# Design review: a helical minibinder against a MafI family immunity protein

The target is a MafI family immunity protein from Pseudomonadota; the sequence may be one domain of it.

Target sequence: MNVDYQEIEKNFSELIISLSKVFTSEEINEITEFIGYGEYGLALDTVIDIITEENKEISHDNLSIIVKLSNIMGLETGVIIDKIARHIC

Starting binder, the first current lead: MTNREFKKLILDLLKAAYEIGFDRKENHKDPIGRPFRPMTPEELKEFVKNFLKENGIDVDKEKLYEILEIMRGILEERAERYNELRKKQ

Co-folded model of the target and the binder:
């Protein structure tokens, strides 16, 4: 595995551990299933969808990891922040 | 269909496609572990239509074309990425 995929996997592992305190096991399984198939973009989209659709409250630490993942994957971080800003406690 | 339900459908299609690409009975000359080969547009269309039919999923023609475009892009990107990794060996 090259360095980019290792960094993505590491950050998702940390995010999943932290989100387990707020997300249900079924919601976590939705995310980890995408990760297991290497669909990291769809995995992060699913995290964002769960936060917004289920009205989750997430920590600043959660946000930090989400932002880091979006940067590693070359996604538009500002758009992601705008979507979940109201959910940060 | 919600965005999360649609993403799940895409994942299920990908899982089925990978099974075909790694263990095609008609193509046993390509043993499991070789690079995943993209389906032709005709093969992909038949694959998706058969999958939807067998799983009792009814979509209109516009949604079918959306699925086909997404699947084609993902499968082609994966084949390209696998070939890149093999060149580094």
């Amino acid at each position: 595995m090259n360095v980019d995929y290792q960094e993505i996997e590491k950050n998702f592992s940390e995010l999943i551990i932290s989100l387990s305190k707020v997300f249900t096991s079924e919601e976590i399984n939705e995310i980890t299933e995408f990760i297991g198939y290497g669909e990291y973009g769809l995995a992060l989209d699913t995290v964002i969808d769960i936060i917004t659709e289920e009205n989750k409250e997430i920590s600043h630490d959660n946000l930090s990891i989400i932002v880091k993942l979006s940067n590693i994957m070359g996604l538009e971080t500002g758009v992601i922040i705008d979507k979940i800003a109201r959910h940060i406690c | 269909m919600t965005n999360r339900e649609f993403k799940k459908l895409i994942l299920d299609l990908l899982k089925a496609a990978y099974e075909i690409g790694f263990d095609r009975k008609e193509n046993h000359k390509d043993p499991i572990g070789r690079p995943f080969r993209p389906m032709t547009p005709e093969e992909l269309k038949e694959f998706v239509k058969n999958f939807l039919k067998e799983n009792g999923i009814d979509v209109d023609k516009e949604k079918l074309y959306e699925i086909l475009e997404i699947m084609r892009g993902i499968l082609e990107e994966r084949a390209e990425r696998y070939n890149e990794l093999r060149k580094k060996q």

Every structure and every binding outcome described below is a computed prediction, not a measurement.

## Helix 1 across the target's acidic and aromatic surface

Trial 1 combines R4N, L11F and K15W, all on the binder's first helix. In the current lead, Arg4 forms salt bridges with the target's Glu30, Glu53 and Glu54 and lies against Asp49 and Ile50. Leu11 nestles against target Glu33, Phe34 and Tyr37. Lys15 pairs its charge with Glu33 and also touches Tyr37.

The combination is predicted to be severely damaging, so the starting design remains the current lead. The model settles on no reliable placement for the variant, and no new contacts can be read. One plausible factor is the loss of two positive charges facing acidic target residues, but the trial cannot separate the three replacements.

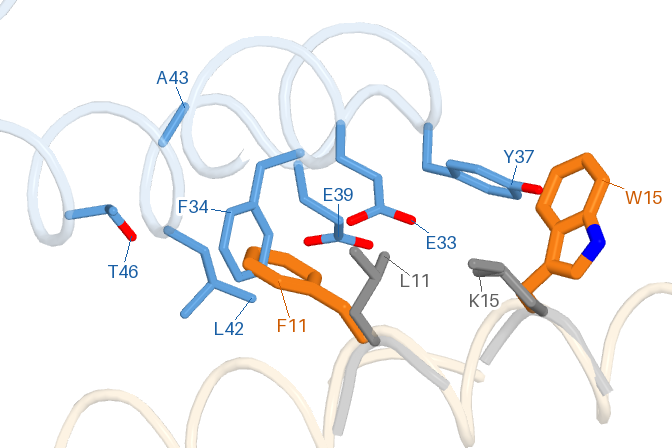
Replacements L11F and K15W laid onto the earlier design's pose, with old side chains gray, new ones orange and target residues, including Glu33, Phe34 and Tyr37, blue. These views use one predicted model apiece and draw its polar contacts as dashes; only those that persist from model to model count as bonds in the text.

Trial 2 pairs N3T with L11Y. Asn3, near the start of helix 1, makes only slight contact with target Asp49. Leu11 has the same neighbors as before: Glu33, Phe34 and Tyr37 of the target.

Predicted binding is greatly reduced, and the current lead stays in place. Again the binder has no trustworthy modelled position. Tyrosine is bulkier than leucine and carries a polar group, which may suit this site poorly, though N3T could also contribute.

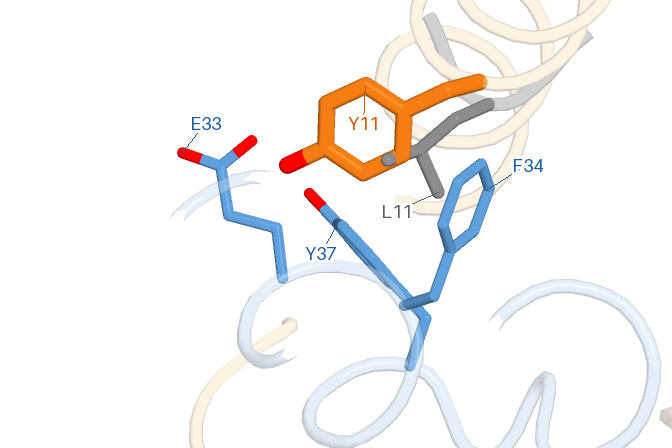
Replacement L11Y beside target residues Glu33, Phe34 and Tyr37.

## The opening turns of helix 1

Trial 3 brings together R4Y, R37I and K87A. Arg4 is the residue with salt bridges to target Glu30, Glu53 and Glu54. Binder Arg37, in a loop, and Lys87, on helix 3, have no steady contact with the target.

Computed binding goes up, and this triple variant becomes the current lead. The binder shifts on the target. Tyr4 now rests against Glu27, Glu30, Thr46 and Ile50, with a hydrogen bond to Glu30 and another from its own backbone to Glu53. Asn3 gains contact with Asp49 and hydrogen bonds to Glu53, from both backbone and side chain. In exchange, binder Lys8 loses its salt bridge with Glu33, and Leu14 leaves Glu39. Ile37 and Ala87 still touch nothing steadily. Tyrosine probably suits this mixed surface because it offers both an aromatic ring and a polar group, but the gain belongs to the set, not to R4Y alone.

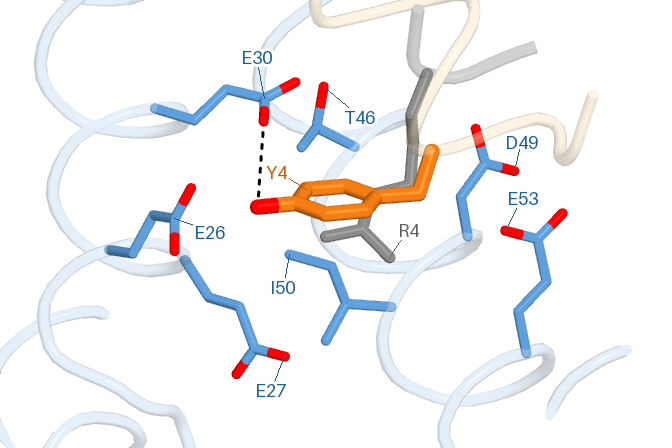
Replacement R4Y among target residues including Glu27, Glu30, Thr46, Ile50 and Glu53.

Trial 4 is a single replacement, I10M. Ile10 sits on helix 1 at the margin of the interface, with only a slight touch on target Leu42.

The replacement is predicted to be advantageous, and the variant carrying it is the new current lead. Met10 has an equally slight touch, now on Phe34, while Lys8 loses a hydrogen bond from its backbone to Glu30. These contacts do not explain the gain.

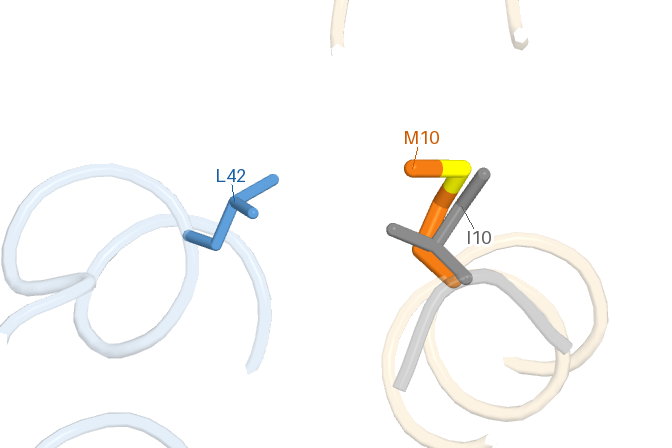
Replacement I10M near target residue Leu42.

## The end of helix 1 and the loop beyond it

Trial 5 is Y18L. Tyr18, toward the end of helix 1, lies against target Tyr37.

Predicted binding is essentially unchanged, so the current lead keeps Tyr18. Leu18 maintains the contact with Tyr37, although Arg34 and Pro35 in the binder's loop lose theirs with Gly38 and Tyr37. The likely reason for the tolerance is that either side chain offers a nonpolar surface to the target's tyrosine.

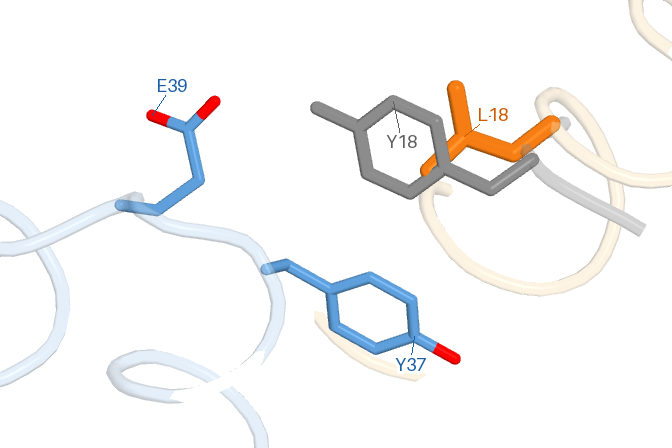
Replacement Y18L facing target residues Tyr37 and Glu39.

Trial 6 is P35D. Pro35 belongs to the loop after helix 1 and also touches target Tyr37.

This replacement is predicted to be tolerated, with no clear change in either direction, and the current lead is retained. Asp35 has no steady target contact. Arg34 also loses Gly38, and Arg78 on helix 3 loses its salt bridge with Glu39. Since the outcome holds despite these losses, the proline's contact probably contributes little.

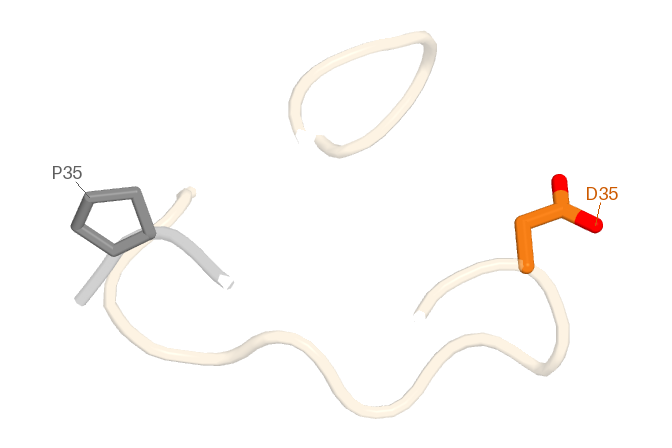
Replacement P35D, with the old binder laid onto the new pose and no target residue close enough to be drawn.

## The middle of helix 1

Trial 7 joins L11G to Y18T. In the shifted pose of the current lead, Leu11 fits against target Glu30, Glu33 and Phe34, while Tyr18 still covers Tyr37.

Computed binding goes down, and the current lead is not replaced. Gly11 has only a slight touch on Phe34, whereas Thr18 keeps its contact with Tyr37. Elsewhere, Lys8 gains a salt bridge with Glu26, but Tyr4 loses its hydrogen bond to Glu30, Lys15 its salt bridge with Glu33, and Arg34 its contact with Gly38. Glycine's lack of a side chain likely contributes by leaving the space beside Phe34 poorly filled, though the two replacements are not separated.

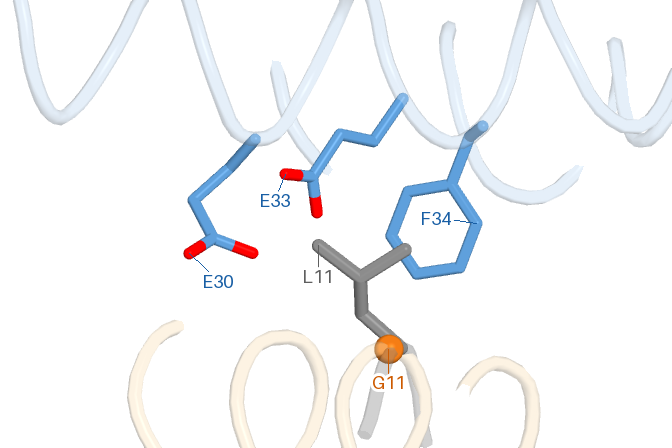
Replacement L11G beside target residues Glu30, Glu33 and Phe34.

Trial 8 consists of K15E and E19Q. Lys15 contacts target Glu33 and Tyr37 and forms a salt bridge with Glu33. Glu19, farther along the helix, has no steady contact with the target.

The pair is predicted to be highly damaging; the current lead stands. No dependable pose emerges. The natural suspect is K15E, which would put a negative charge beside the target's negative Glu33, but E19Q is present too.

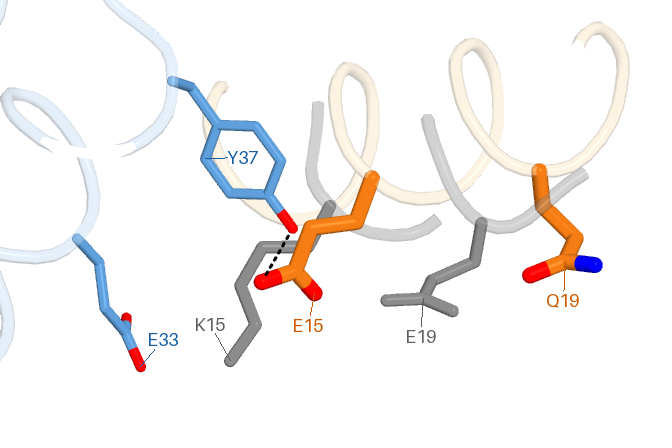
Replacements K15E and E19Q, with target residues Glu33 and Tyr37.

## Loop and helix contacts around the target's Tyr5 and Glu39

Trial 9 couples I32K with I74L. Ile32, in the binder's loop, lies against target Tyr5. Ile74, on helix 3, touches Glu39.

Predicted binding is sharply reduced, and the current lead carries on unchanged. Yet Lys32 acquires a salt bridge with Glu9, a hydrogen bond to Tyr40 and contact with Gly38. Leu74 keeps Glu39, and Lys8 gains a hydrogen bond from its backbone to Glu30. The listed contacts therefore do not account for the drop; new polar contacts are no guarantee of a better prediction.

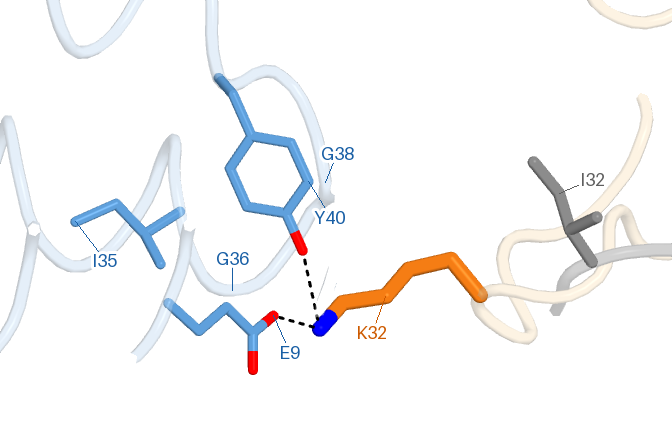
Replacement I32K, with the old binder laid onto the new pose and target residues including Glu9, Gly38 and Tyr40.

## Helix 1 and the loop together

Trial 10 contains L11V, K15R and P35G. Leu11 contacts target Glu30, Glu33 and Phe34; Lys15 contacts Glu33 and Tyr37 and pairs with Glu33; Pro35 touches Tyr37.

The outcome is a large fall in computed binding, leaving the current lead as it was. The model gives no reliable position from which to read new contacts. Valine is smaller than leucine and may fill its site less well, while K15R preserves the positive charge, so charge alone evidently does not secure a good prediction. Which replacement matters most is unknown.

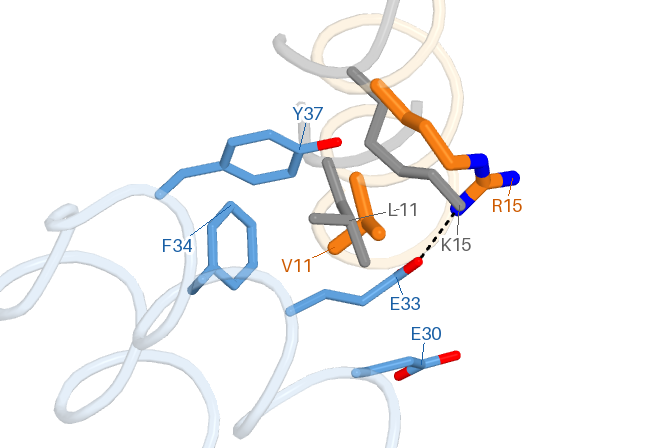
Replacements L11V and K15R near target residues Glu30, Glu33, Phe34 and Tyr37.

Trial 11 sets K7E alongside P35V. Lys7, on helix 1, lies against target Leu42 and Asp45 and forms a salt bridge with Asp49. Pro35 rests against Tyr37.

This pair is predicted to be strongly damaging, and neither replacement enters the current lead. Once more, the modelled placement is too uncertain to interpret. K7E probably matters, because it swaps a positive charge for a negative one near two aspartates, but P35V cannot be excluded.

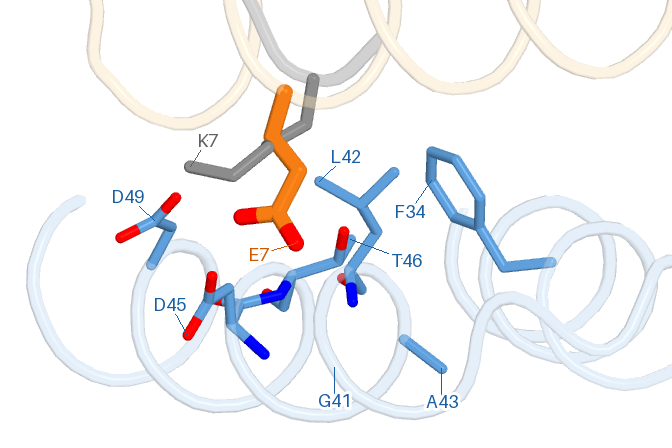
Replacement K7E laid onto the earlier design's pose, with target residues including Leu42, Asp45 and Asp49.

## Helix 3 against Glu39 and Leu42

Trial 12 makes two neighboring replacements, E77R and R78V. Glu77 has no steady target contact. Arg78 forms a salt bridge with target Glu39, and its side chain hydrogen-bonds to the backbone of Tyr37.

Predicted binding is improved, and the pair joins the current lead. Arg77 takes over the salt bridge with Glu39, while Val78 has no steady contact. Ile70 and Ile74 both gain contact with Leu42; Arg34 and Pro35 lose Gly38 and Tyr37. A plausible reading is that the positive charge still finds Glu39 from position 77 while helix 3 gains nonpolar contact, but the two replacements share the credit.

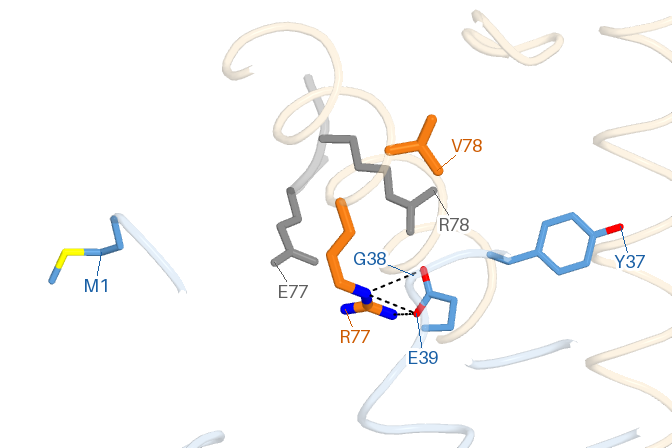
Replacements E77R and R78V around target residues Tyr37, Gly38 and Glu39.

Trial 13 tests I74L by itself. Ile74 now touches both Glu39 and Leu42 of the target.

Computed binding goes down, so Ile74 remains in the current lead. Leu74 keeps Glu39 but not Leu42, and Lys15 no longer lies against Glu33. The lost nonpolar contact with Leu42 is a likely contributor.

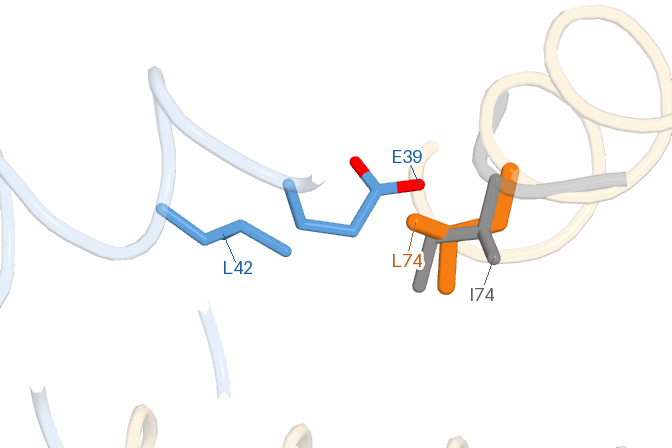
Replacement I74L beside target residues Glu39 and Leu42.

## Both helices at once

Trial 14 unites L11I, K15L and I74M. Leu11 meets target Glu30, Glu33 and Phe34; Lys15 meets Glu33 and Tyr37, with a salt bridge to Glu33; Ile74 meets Glu39 and Leu42.

Predicted binding is reduced by a wide margin, and the current lead survives. No pose is clear enough to show replacement contacts. K15L removes the charge that pairs with Glu33, a possible contributor, but the trial does not isolate it.

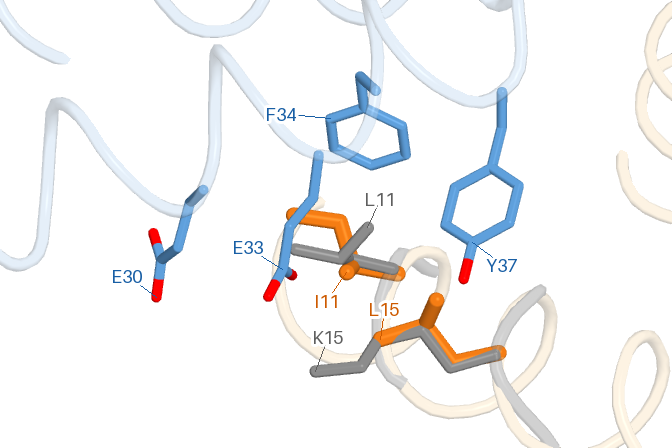
Replacements L11I and K15L near target residues Glu30, Glu33, Phe34 and Tyr37.

## Fine detail at Glu39 and Phe34

Trial 15 is R77H. Arg77 on helix 3 holds a salt bridge with target Glu39.

The replacement is predicted to be tolerated, with binding about level, and Arg77 stays in the current lead. His77 lies against Glu39 and hydrogen-bonds to it, while Lys15 loses its contact with Glu33. Continued polar engagement of Glu39 probably explains the tolerance.

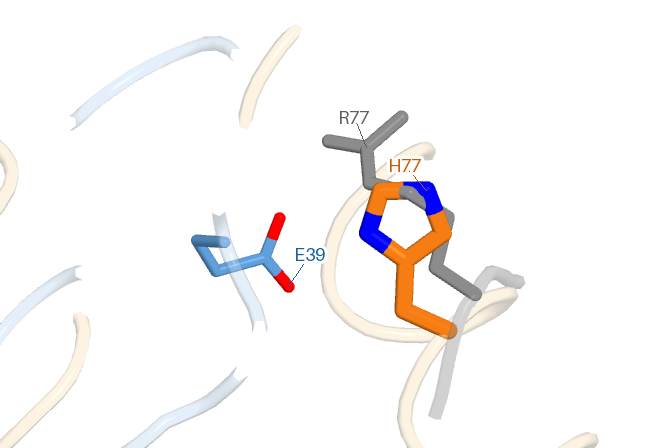
Replacement R77H facing target residue Glu39.

Trial 16 is L14M. Leu14, on helix 1, lies against target Phe34 and Tyr37.

Predicted binding is unchanged, and the current lead keeps Leu14. Met14 holds both aromatic contacts and adds one with Glu39. Both side chains are nonpolar and similar in size, which likely makes them interchangeable here.

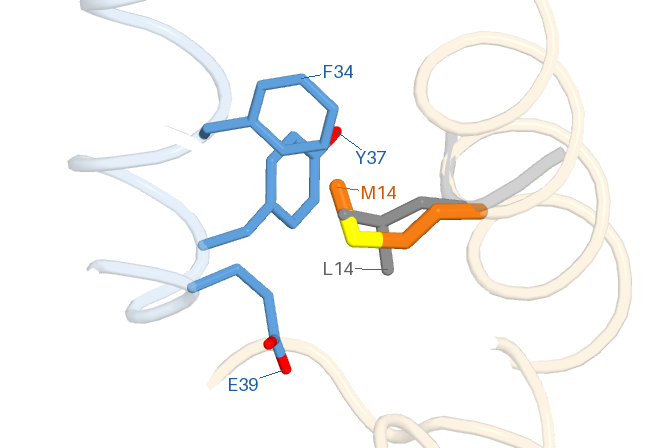
Replacement L14M among target residues Phe34, Tyr37 and Glu39.

## The final design

The overall best is the design established in trial 12. It carries R4Y, I10M, R37I, E77R, R78V and K87A, and its computed binding is far better than the starting design's.

Final binder sequence: MTNYEFKKLMLDLLKAAYEIGFDRKENHKDPIGRPFIPMTPEELKEFVKNFLKENGIDVDKEKLYEILEIMRGILERVAERYNELRAKQ

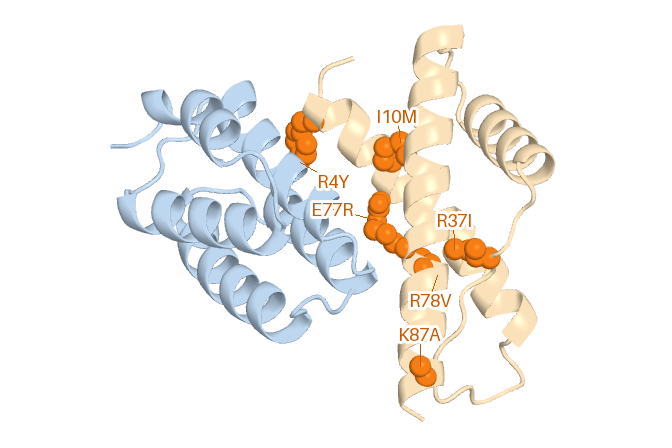
The whole final complex, with the target pale blue, the binder pale orange and the side chains that differ from the start shown as orange spheres.

## What this target wants from a binder

The predictions favor a first helix that mixes nonpolar and positively charged side chains. Near its start, Tyr4 is favored beside target Glu30 and Ile50, with Asn3 reaching Asp49 and Glu53. Leu11 is the best choice seen beside Glu30, Glu33 and Phe34: phenylalanine, tyrosine, glycine, valine and isoleucine all accompany poorer predictions, though always with other replacements. Position 14 accepts leucine or methionine against Phe34 and Tyr37, and position 18 accepts tyrosine or leucine against Tyr37. Met10 helps in the predictions for reasons the contacts leave open.

Lysine is favored at position 7, near Asp45 and Asp49, and at position 15, near Glu33. Acidic replacements at either place are best avoided, although each was tried only with a companion. Even arginine at 15 appears in a failed combination, so a matching charge is not a sufficient rule.

On helix 3, the predictions favor Ile74 against Leu42 and Glu39; leucine there is unfavorable even alone. Position 77 wants a side chain that can engage Glu39, with arginine and histidine predicted to be about equal. The loop at position 35 tolerates aspartate by itself, so its contact with Tyr37 looks dispensable. At position 32, lysine's added polar contacts coincide with a much poorer prediction, a reminder to judge the whole interface rather than any single new contact.